# Editing a minibinder against a Leptospira transglutaminase-like protein

This site mixes exposed hydrophobic side chains with charges of both signs. A binder has to cover the greasy surface while supplying partners for the polar groups it takes out of water. The target is a transglutaminase-like domain-containing protein from Leptospira, possibly one domain of it, and the binder is a 72-residue minibinder with an N-terminal loop and two helices.

Target sequence: MQVSNEILTDYKQTVFKVLEYSKKYKDDWSEVLKYCSIESPVDFYEYVRKLPFLGDRGGEILSRAIYTLNPNWTYNRDCDDKTLAICNYAESNLIPYRLKVIGEKKTPHHIYPELNLNGNWYVFDATFPERCFFGKKLYSENFVKIFYPT

Starting binder: MKVPDAEKMSDRALRKALRIFLSQRAEARAYVRRRIASGDDDDEEYRRAVEFIEEASSVIRDLRRELRRLAA

The two are predicted to dock like this:
């Protein structure tokens, strides 16, 4: 996990990188179309959710969504990688989005996106295939910071 | 919980959303059963899964209603 008490300033670096790459590489989301048709935001969420979680390999590398969305990618696929992929989708489809950095205690340890669909904010936390569900938070949120794209 | 703009969705999109929520509800039910079987059924993650089962059931009813409307 790239966010902890020791990396409070590091989590802001991750957030800013995700926001930057959300715009810069927005078309990366279309990589999914090599593998699946996408009819809706719920559809895209489900695809990302079903991708295996792959923990850190000793780096704080944020992967572009062309890698994250490839089902054969085995290097890494953590909460920030899945968040970036979803933000790429949101940016390309002109869906308002925001990032939430959260911690179950006072220390941040998790990031996920929310998308605004028809005036309402929906949780798009796709981190773990077997215990994340559309619209539901994964963790209790004692620490919360919200970041909006420019 | 509602699927945004369900009344504007095509028949194909509605059917795919229905399959997704049915699948996720089945997965949430399986998760809840595992938690009950292991005796670990008193935390926030368990509660959220139970809530999701109810919310997904409501979404499924709404999607089926919209599919019936389009068929009429």
């Amino acid at each position: 996990m790239q966010v902890s008490n020791e990396i409070l300033t590091d989590y802001k670096q991750t957030v800013f990188k995700v926001l930057e790459y959300s715009k810069k590489y927005k078309d990366d989301w279309s990589e999914v179309l090599k593998y699946c048709s996408i009819e809706s935001p719920v559809d895209f969420y489900e695809y990302v959710r079903k991708l295996p979680f792959l923990g850190d390999r000793g780096g704080e590398i944020l992967s572009r969504a062309i890698y994250t969305l490839n089902p054969n990618w085995t290097y890494n696929r953590d909460c920030d990688d899945k968040t970036l992929a979803i933000c790429n989708y949101a940016e390309s489809n002109l869906i308002p989005y925001r990032l939430k950095v959260i911690g179950e205690k006072k220390t941040p340890h998790h990031i996920y996106p929310e998308l605004n669909l028809n005036g309402n904010w929906y949780v798009f936390d796709a981190t773990f295939p077997e215990r994340c569900f559309f619209g539901k938070k994964l963790y209790s949120e004692n620490f919360v910071k919200i970041f909006y794209p420019t | 919980m509602k699927v945004p703009d369900a009344e504007k969705m095509s028949d194909r999109a509605l059917r795919k959303a229905l399959r997704i929520f049915l699948s996720q509800r089945a997965e949430a039910r399986a998760y809840v059963r595992r938690r009950i079987a292991s005796g670990d059924d008193d935390d926030e993650e368990y509660r959220r899964a139970v809530e999701f089962i109810e919310e997904a059931s409501s979404v499924i009813r709404d999607l089926r209603r919209e599919l019936r409307r389009l068929a009429a």

All binding outcomes here are predictions drawn from modeled structures, and neither is measured. Each step edits the current lead, initially the starting binder, and is compared with it.

## Step 1: D5->Y + K16->R + A28->R

This variant is far less likely to bind, by the model, and cannot be placed reliably. In the lead, loop residue D5 hydrogen-bonds to target N118. On helix 1, K16 forms a salt bridge with target D43, and A28 rests against target F133. Arginine may be too large for the alanine's space, but no edit is isolated. The lead stays.

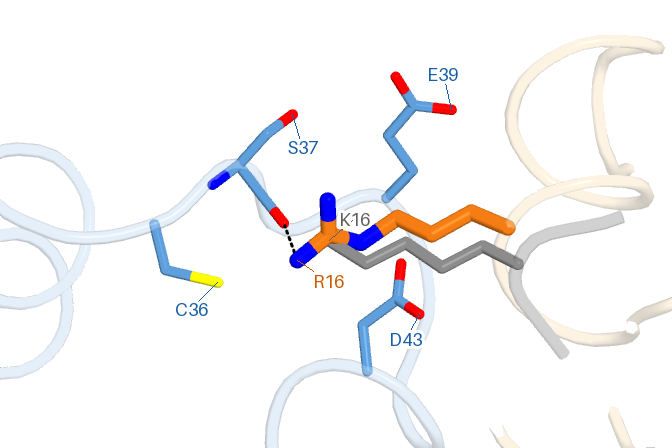
K16->R near target S37, E39 and D43, with the old side chain gray, the new one orange and target residues blue. Here and below, any dashes link polar atoms that lie close in one sampled model; the text goes by what most predictions agree on, which may be fewer bonds.

## Step 2: R12->Y + Q24->S + R48->K

The result is far inferior by the score, with no dependable pose, and is dropped. Tyrosine cannot keep R12's salt bridge to target E39. Serine is probably too short to replace Q24, which hydrogen-bonds to target E46 and the F134 backbone. Lysine preserves the charge of R48, on helix 2 beside target K137.

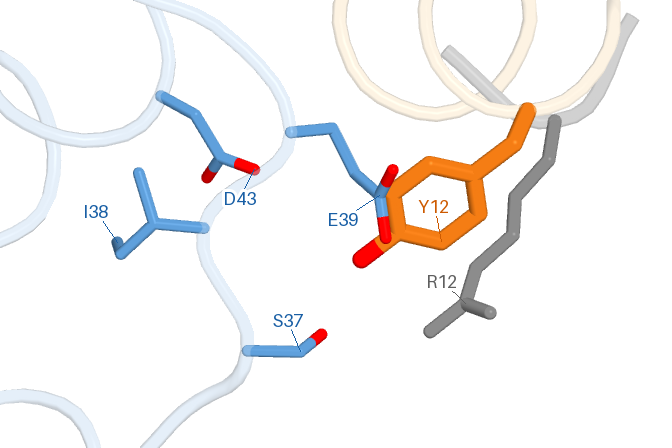
R12->Y, laid onto the earlier pose, near target S37, E39 and D43.

## Step 3: M1->Y + K2->I

These loop edits are predicted to diminish binding sharply and are discarded. M1 lies against target F134, whereas tyrosine finds no lasting partner. Isoleucine touches target Y122 but lacks K2's backbone hydrogen bond to it. Binder P4 also loses target L117 and Y122, suggesting that the loop's contacts depend on one another.

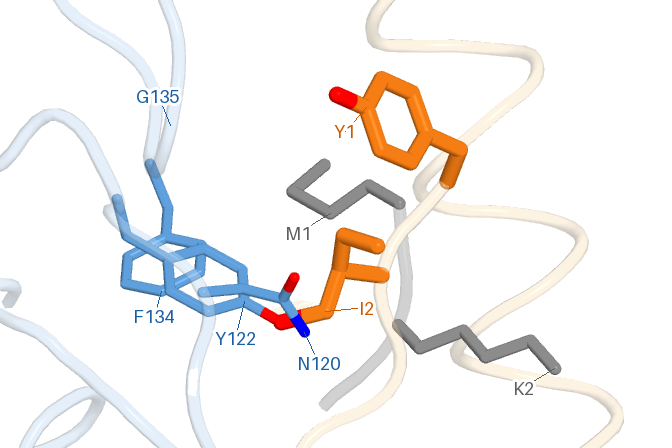
M1->Y + K2->I near target Y122 and F134.

## Step 4: F21->Y + R48->Y + A49->W

By the model, binding becomes much less likely, and the lead is unchanged. F21 covers target V42 and F134, a nonpolar patch that may not suit a hydroxyl. A49 only grazes target F133, but tryptophan could overfill that gap, and R48 becomes aromatic too. No trustworthy pose emerges to separate these effects.

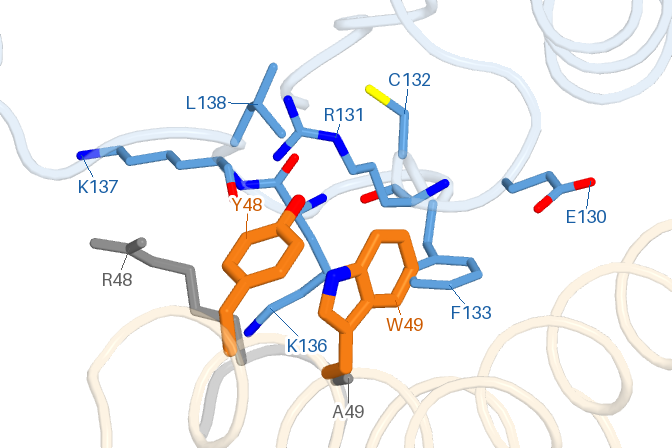
R48->Y + A49->W, laid onto the earlier pose, near target F133, K136 and K137.

## Step 5: I20->Y + E27->I + R48->W

This combination is rejected as far inferior by the score, and its placement is uncertain. I20 sits against target V42, D43 and E46, where a ring may be too bulky. Replacing E27 removes a like charge near target E46 but sacrifices salt bridges to target R49 and K50. Tryptophan adds bulk near target K137.

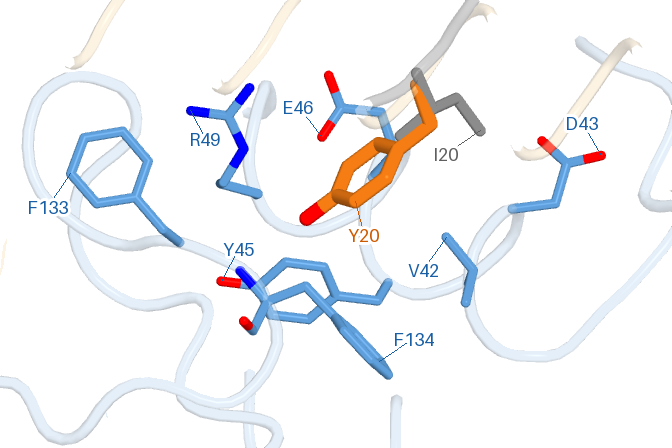
I20->Y, laid onto the earlier pose, near target V42, D43 and E46.

## Step 6: D5->E + I20->L + E55->I

A large drop in binding is predicted, with no reliable complex, so the lead stands. Glutamate lengthens the side chain facing target N118, and leucine shifts the branch point beside target V42. The clearest chemical loss is on helix 2, where isoleucine cannot reproduce E55's salt bridge with target K136.

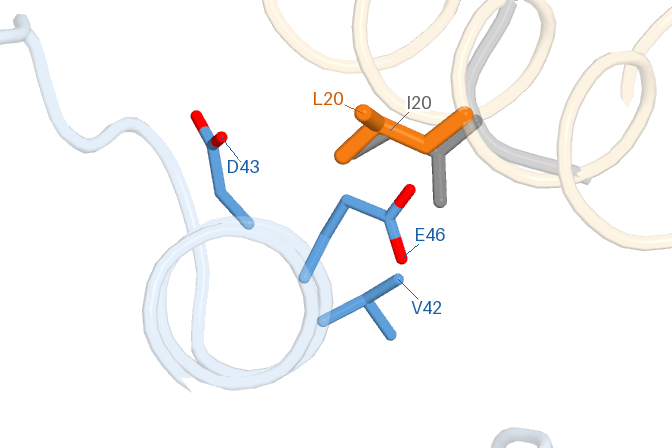
I20->L, laid onto the earlier pose, near target V42, D43 and E46.

## Step 7: K16->Y + I20->Y + E27->Q

The model rates this variant far less likely to bind and finds no convincing placement. Two rings now occupy successive helical turns facing target D43, which may crowd it. The charges that pair K16 with target D43 and E27 with target R49 and K50 also disappear. Nothing carries forward.

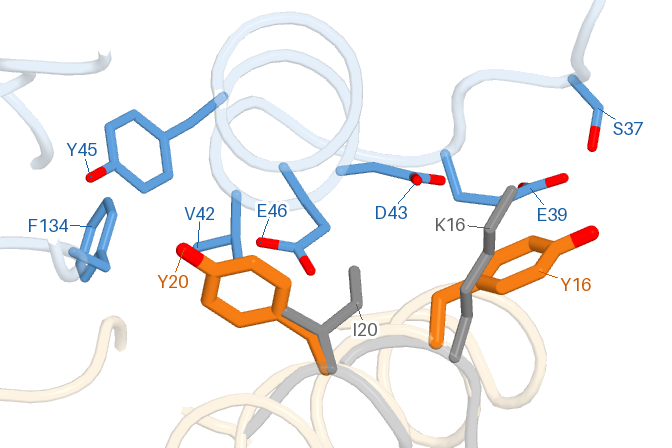
I20->Y + K16->Y, laid onto the earlier pose, near target E39, V42, D43 and E46.

## Step 8: P4->L + R12->Y + Q24->V

These edits are far inferior by the score, leave the pose unresolved and are set aside. P4 nestles against target L117 and Y122, and its ring may also stiffen the loop. As in step 2, the binder gives up both R12's charge and Q24's amide, and valine has no side-chain hydrogen bonds to offer target E46.

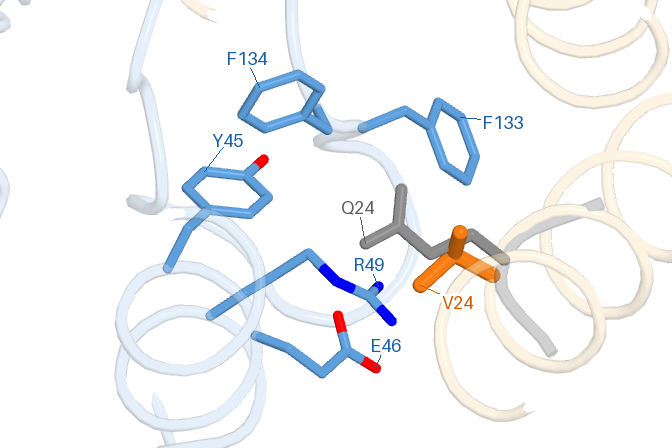
Q24->V, laid onto the earlier pose, near target E46, R49 and F134.

## Step 9: K16->R + Q24->H

The pair is predicted to diminish binding and is not kept. Arginine retains lysine's bonds to target D43 and the S37 backbone. Histidine hydrogen-bonds to target E46 and R49 and touches Y45, F133 and F134, but misses glutamine's bond to the F134 backbone. Binder E51 and E55 also lose their salt bridges to target K136, so the local gains may come at a cost to helix 2.

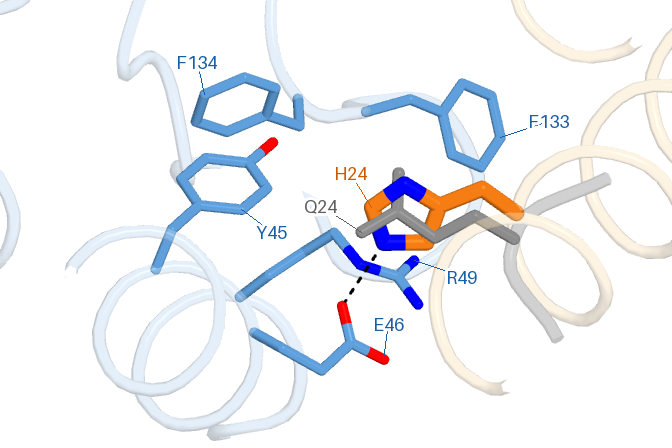
Q24->H among target Y45, E46, R49, F133 and F134.

## Step 10: I20->H + A28->L

Binding is much less likely, by the model, and the lead remains. Histidine brings a polar ring toward target V42, while leucine enlarges the residue against target F133. Crowding at either spot is plausible, though there is no credible pose to confirm it.

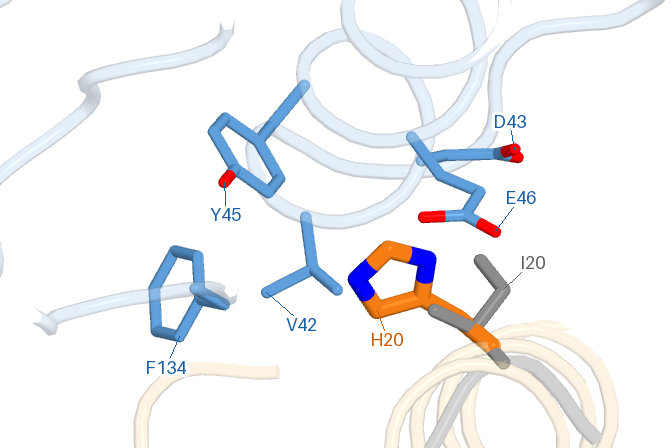
I20->H, laid onto the earlier pose, near target V42, D43 and E46.

## Step 11: D5->G + D11->E

The variant is about level by the score and does not replace the lead. Glycine gives up D5's hydrogen bond and only brushes target N118, suggesting that this bond is dispensable. Position 11, on helix 1, has no persistent target contact with either acid.

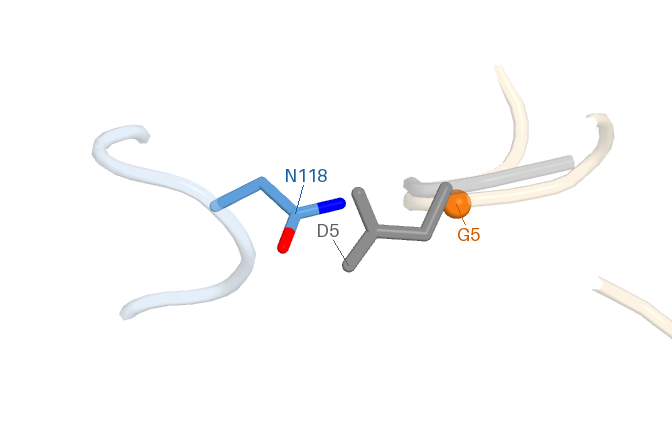
D5->G beside target N118.

## Step 12: K16->F + E27->I

These edits are predicted to diminish binding greatly and are abandoned. The binder shifts: residue 16 leaves target S37 and D43 for L117 and N118, and binder K2 loses its bond to target Y122. Isoleucine at 27 merely skims target E46. The lost salt bridges may have helped hold helix 1 in register.

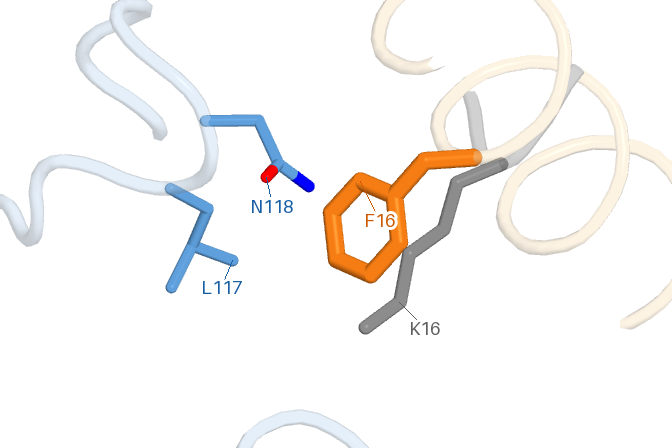
K16->F near target L117 and N118, with the old binder laid onto the new pose.

## Step 13: D5->G + I20->V + V59->A

This variant is superior by the score and becomes the current lead. Valine, one carbon smaller than isoleucine, keeps target V42 and E46 but releases D43. Binder K16 loses its D43 salt bridge, while P4 gains target F134 and R48 reaches target Y139.

Glycine again only brushes target N118, and position 59 on helix 2 has no steady contact before or after. Since the step 11 pair containing D5->G was neutral, a better fit at position 20 is a reasonable but unproven explanation.

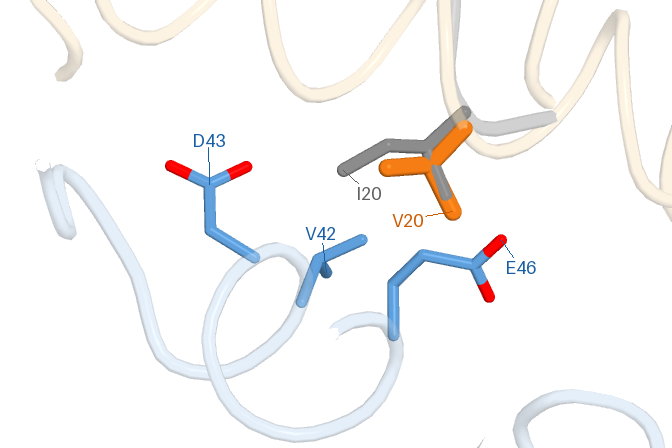
I20->V beside target V42, D43 and E46.

## Step 14: A6->I + R48->N

Together these edits are predicted to boost binding, and both enter the lead. R48 hydrogen-bonds to the backbone of target L138 and Y139. The shorter asparagine bonds to the K137 backbone instead and still touches K136. A neutral amide may suit these two target lysines better than another positive charge.

Residue 6 has no steady target contact in either form, yet nearby binder P4 gains target V42 and G5 gains a backbone bond to target N118. Binder Y31 also meets target R131. Either edit could contribute.

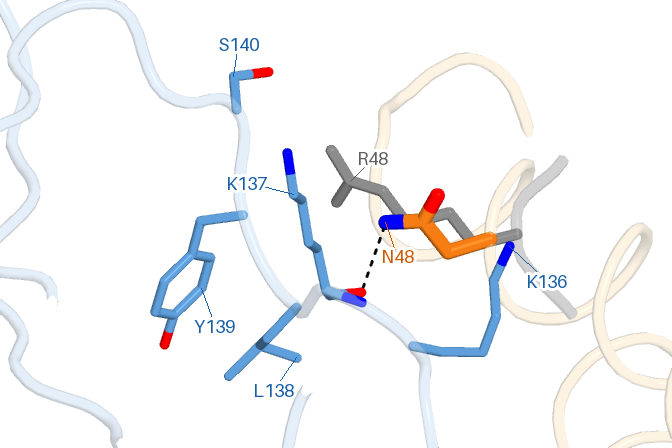
R48->N beside target K136, K137, L138 and Y139.

## Step 15: F21->L + E44->Q

The pair is far inferior by the score and is not adopted. Leucine keeps target V42 but falls short of F134, which phenylalanine also covers. On helix 2, E44 lies against target Y139 and S140, whereas glutamine only grazes L138 and S140. Both helices appear to lose support.

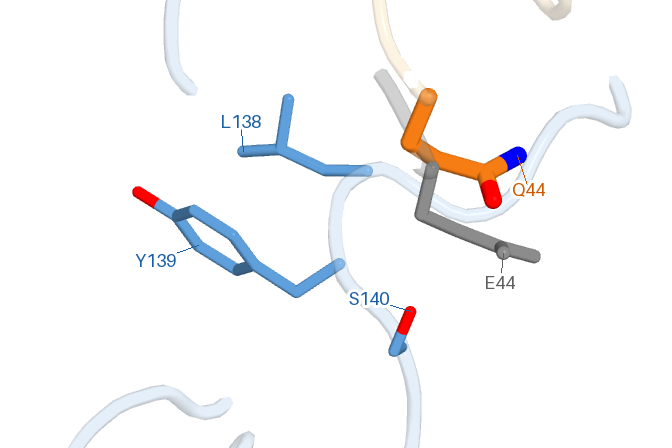
E44->Q near target L138, Y139 and S140.

## Step 16: A13->E + K16->L

This variant is less likely to bind, by the model, so the lead holds. A13 fits against target E39, while glutamate hardly touches it and may be repelled. Leucine keeps K16's contact with target E39 but loses D43 and the hydrogen bonds to S37. Both edits make helix 1 less complementary to this acidic patch.

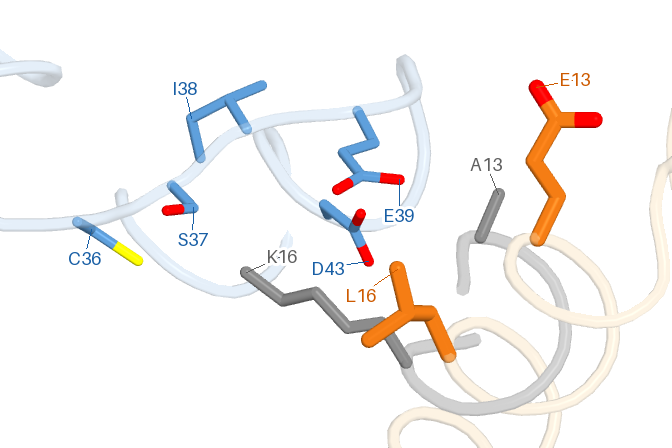
K16->L + A13->E near target S37, E39 and D43.

## Step 17: F21->V + Q24->H + Y31->M

Binding is predicted to diminish, and the edits are dropped. Valine scarcely reaches target V42 and loses F134. Histidine bonds to target E46 but again misses the F134 backbone, and methionine gives up Y31's contact with target R131. A new salt bridge from binder R34 to target E130 apparently does not compensate.

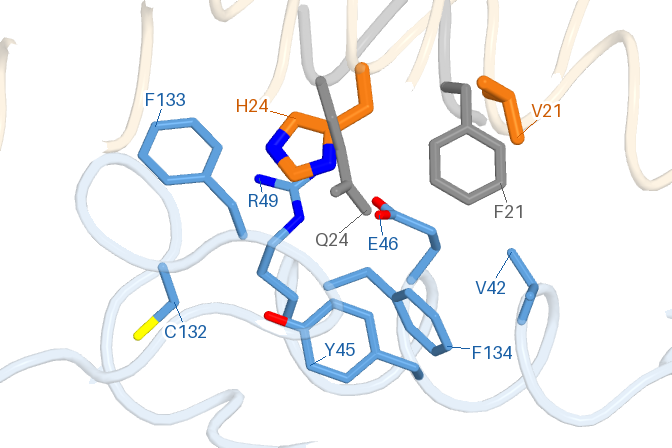
Q24->H + F21->V near target V42, E46, R49 and F134.

## Step 18: R15->Q + S38->A + R61->A

Predicted binding is essentially unchanged, and the lead is retained. None of these helical positions holds a steady target contact before or after, which may explain why removing two positive charges matters so little.

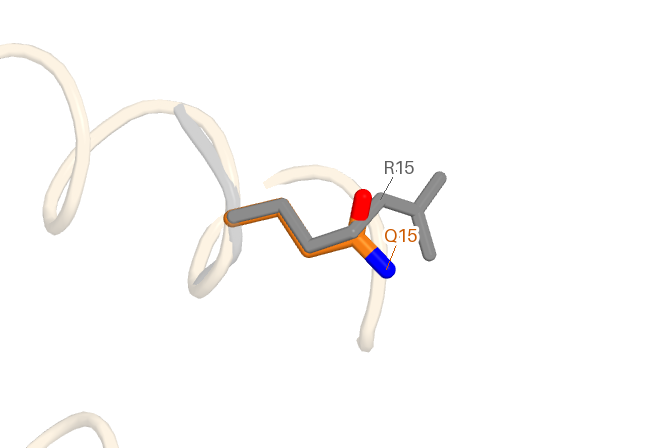
R15->Q, with no target residue close enough to be drawn.

## Step 19: K2->F + N48->D

By the score, this variant is far inferior and is not kept. Phenylalanine loses K2's backbone bond to target Y122. Aspartate might seem suited to the target's lysines, yet it only grazes K136 and loses the bond to the K137 backbone. Unlike asparagine, its side chain cannot donate a hydrogen bond, though the loop edit may share the blame.

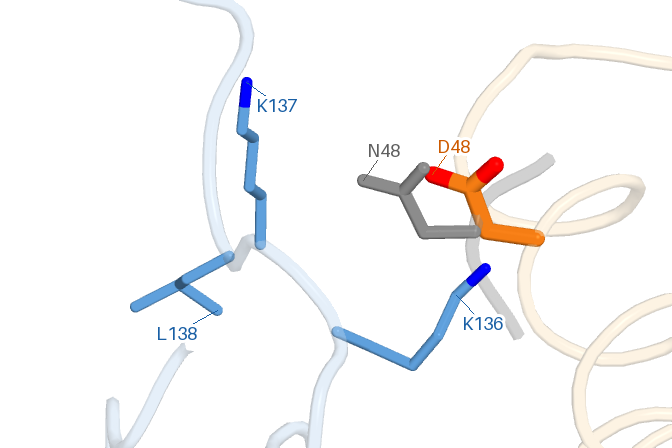
N48->D near target K136, K137 and L138.

## What this target wants from a binder

The best design is the lead from step 14, carrying D5->G + A6->I + I20->V + R48->N + V59->A. It is far superior to the start by the score, and its interface is modeled with confidence.

Final binder: MKVPGIEKMSDRALRKALRVFLSQRAEARAYVRRRIASGDDDDEEYRNAVEFIEEASSAIRDLRRELRRLAA

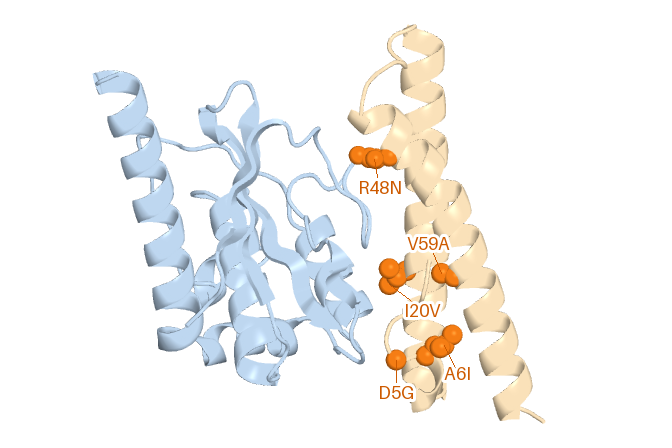
The final complex, with the target pale blue, the binder pale orange and side chains that differ from the start as orange spheres.

Because the edits come in groups, the preferences at single positions are inferences. At the hydrophobic center, the predictions favor a compact valine at binder position 20 against target V42, phenylalanine at 21 spanning target V42 and F134, and alanine at 28 against target F133. Binder Q24 supplies an amide linking target E46 to the F134 backbone. In the loop, they favor keeping M1, K2 and P4 against target F134, Y122 and L117.

Around that center, the predictions favor matched polarity. Binder R12 and K16 face the target's S37, E39 and D43, while E27 pairs with target R49 and K50. On helix 2, E45 pairs with target R131, E51 and E55 pair with target K136, and a neutral amide at 48 bonds to the target K137 backbone.

They disfavor added bulk at binder positions 20 and 28, replacing F21 or Q24, putting an acid beside target E39, and trading paired charges for hydrophobic side chains.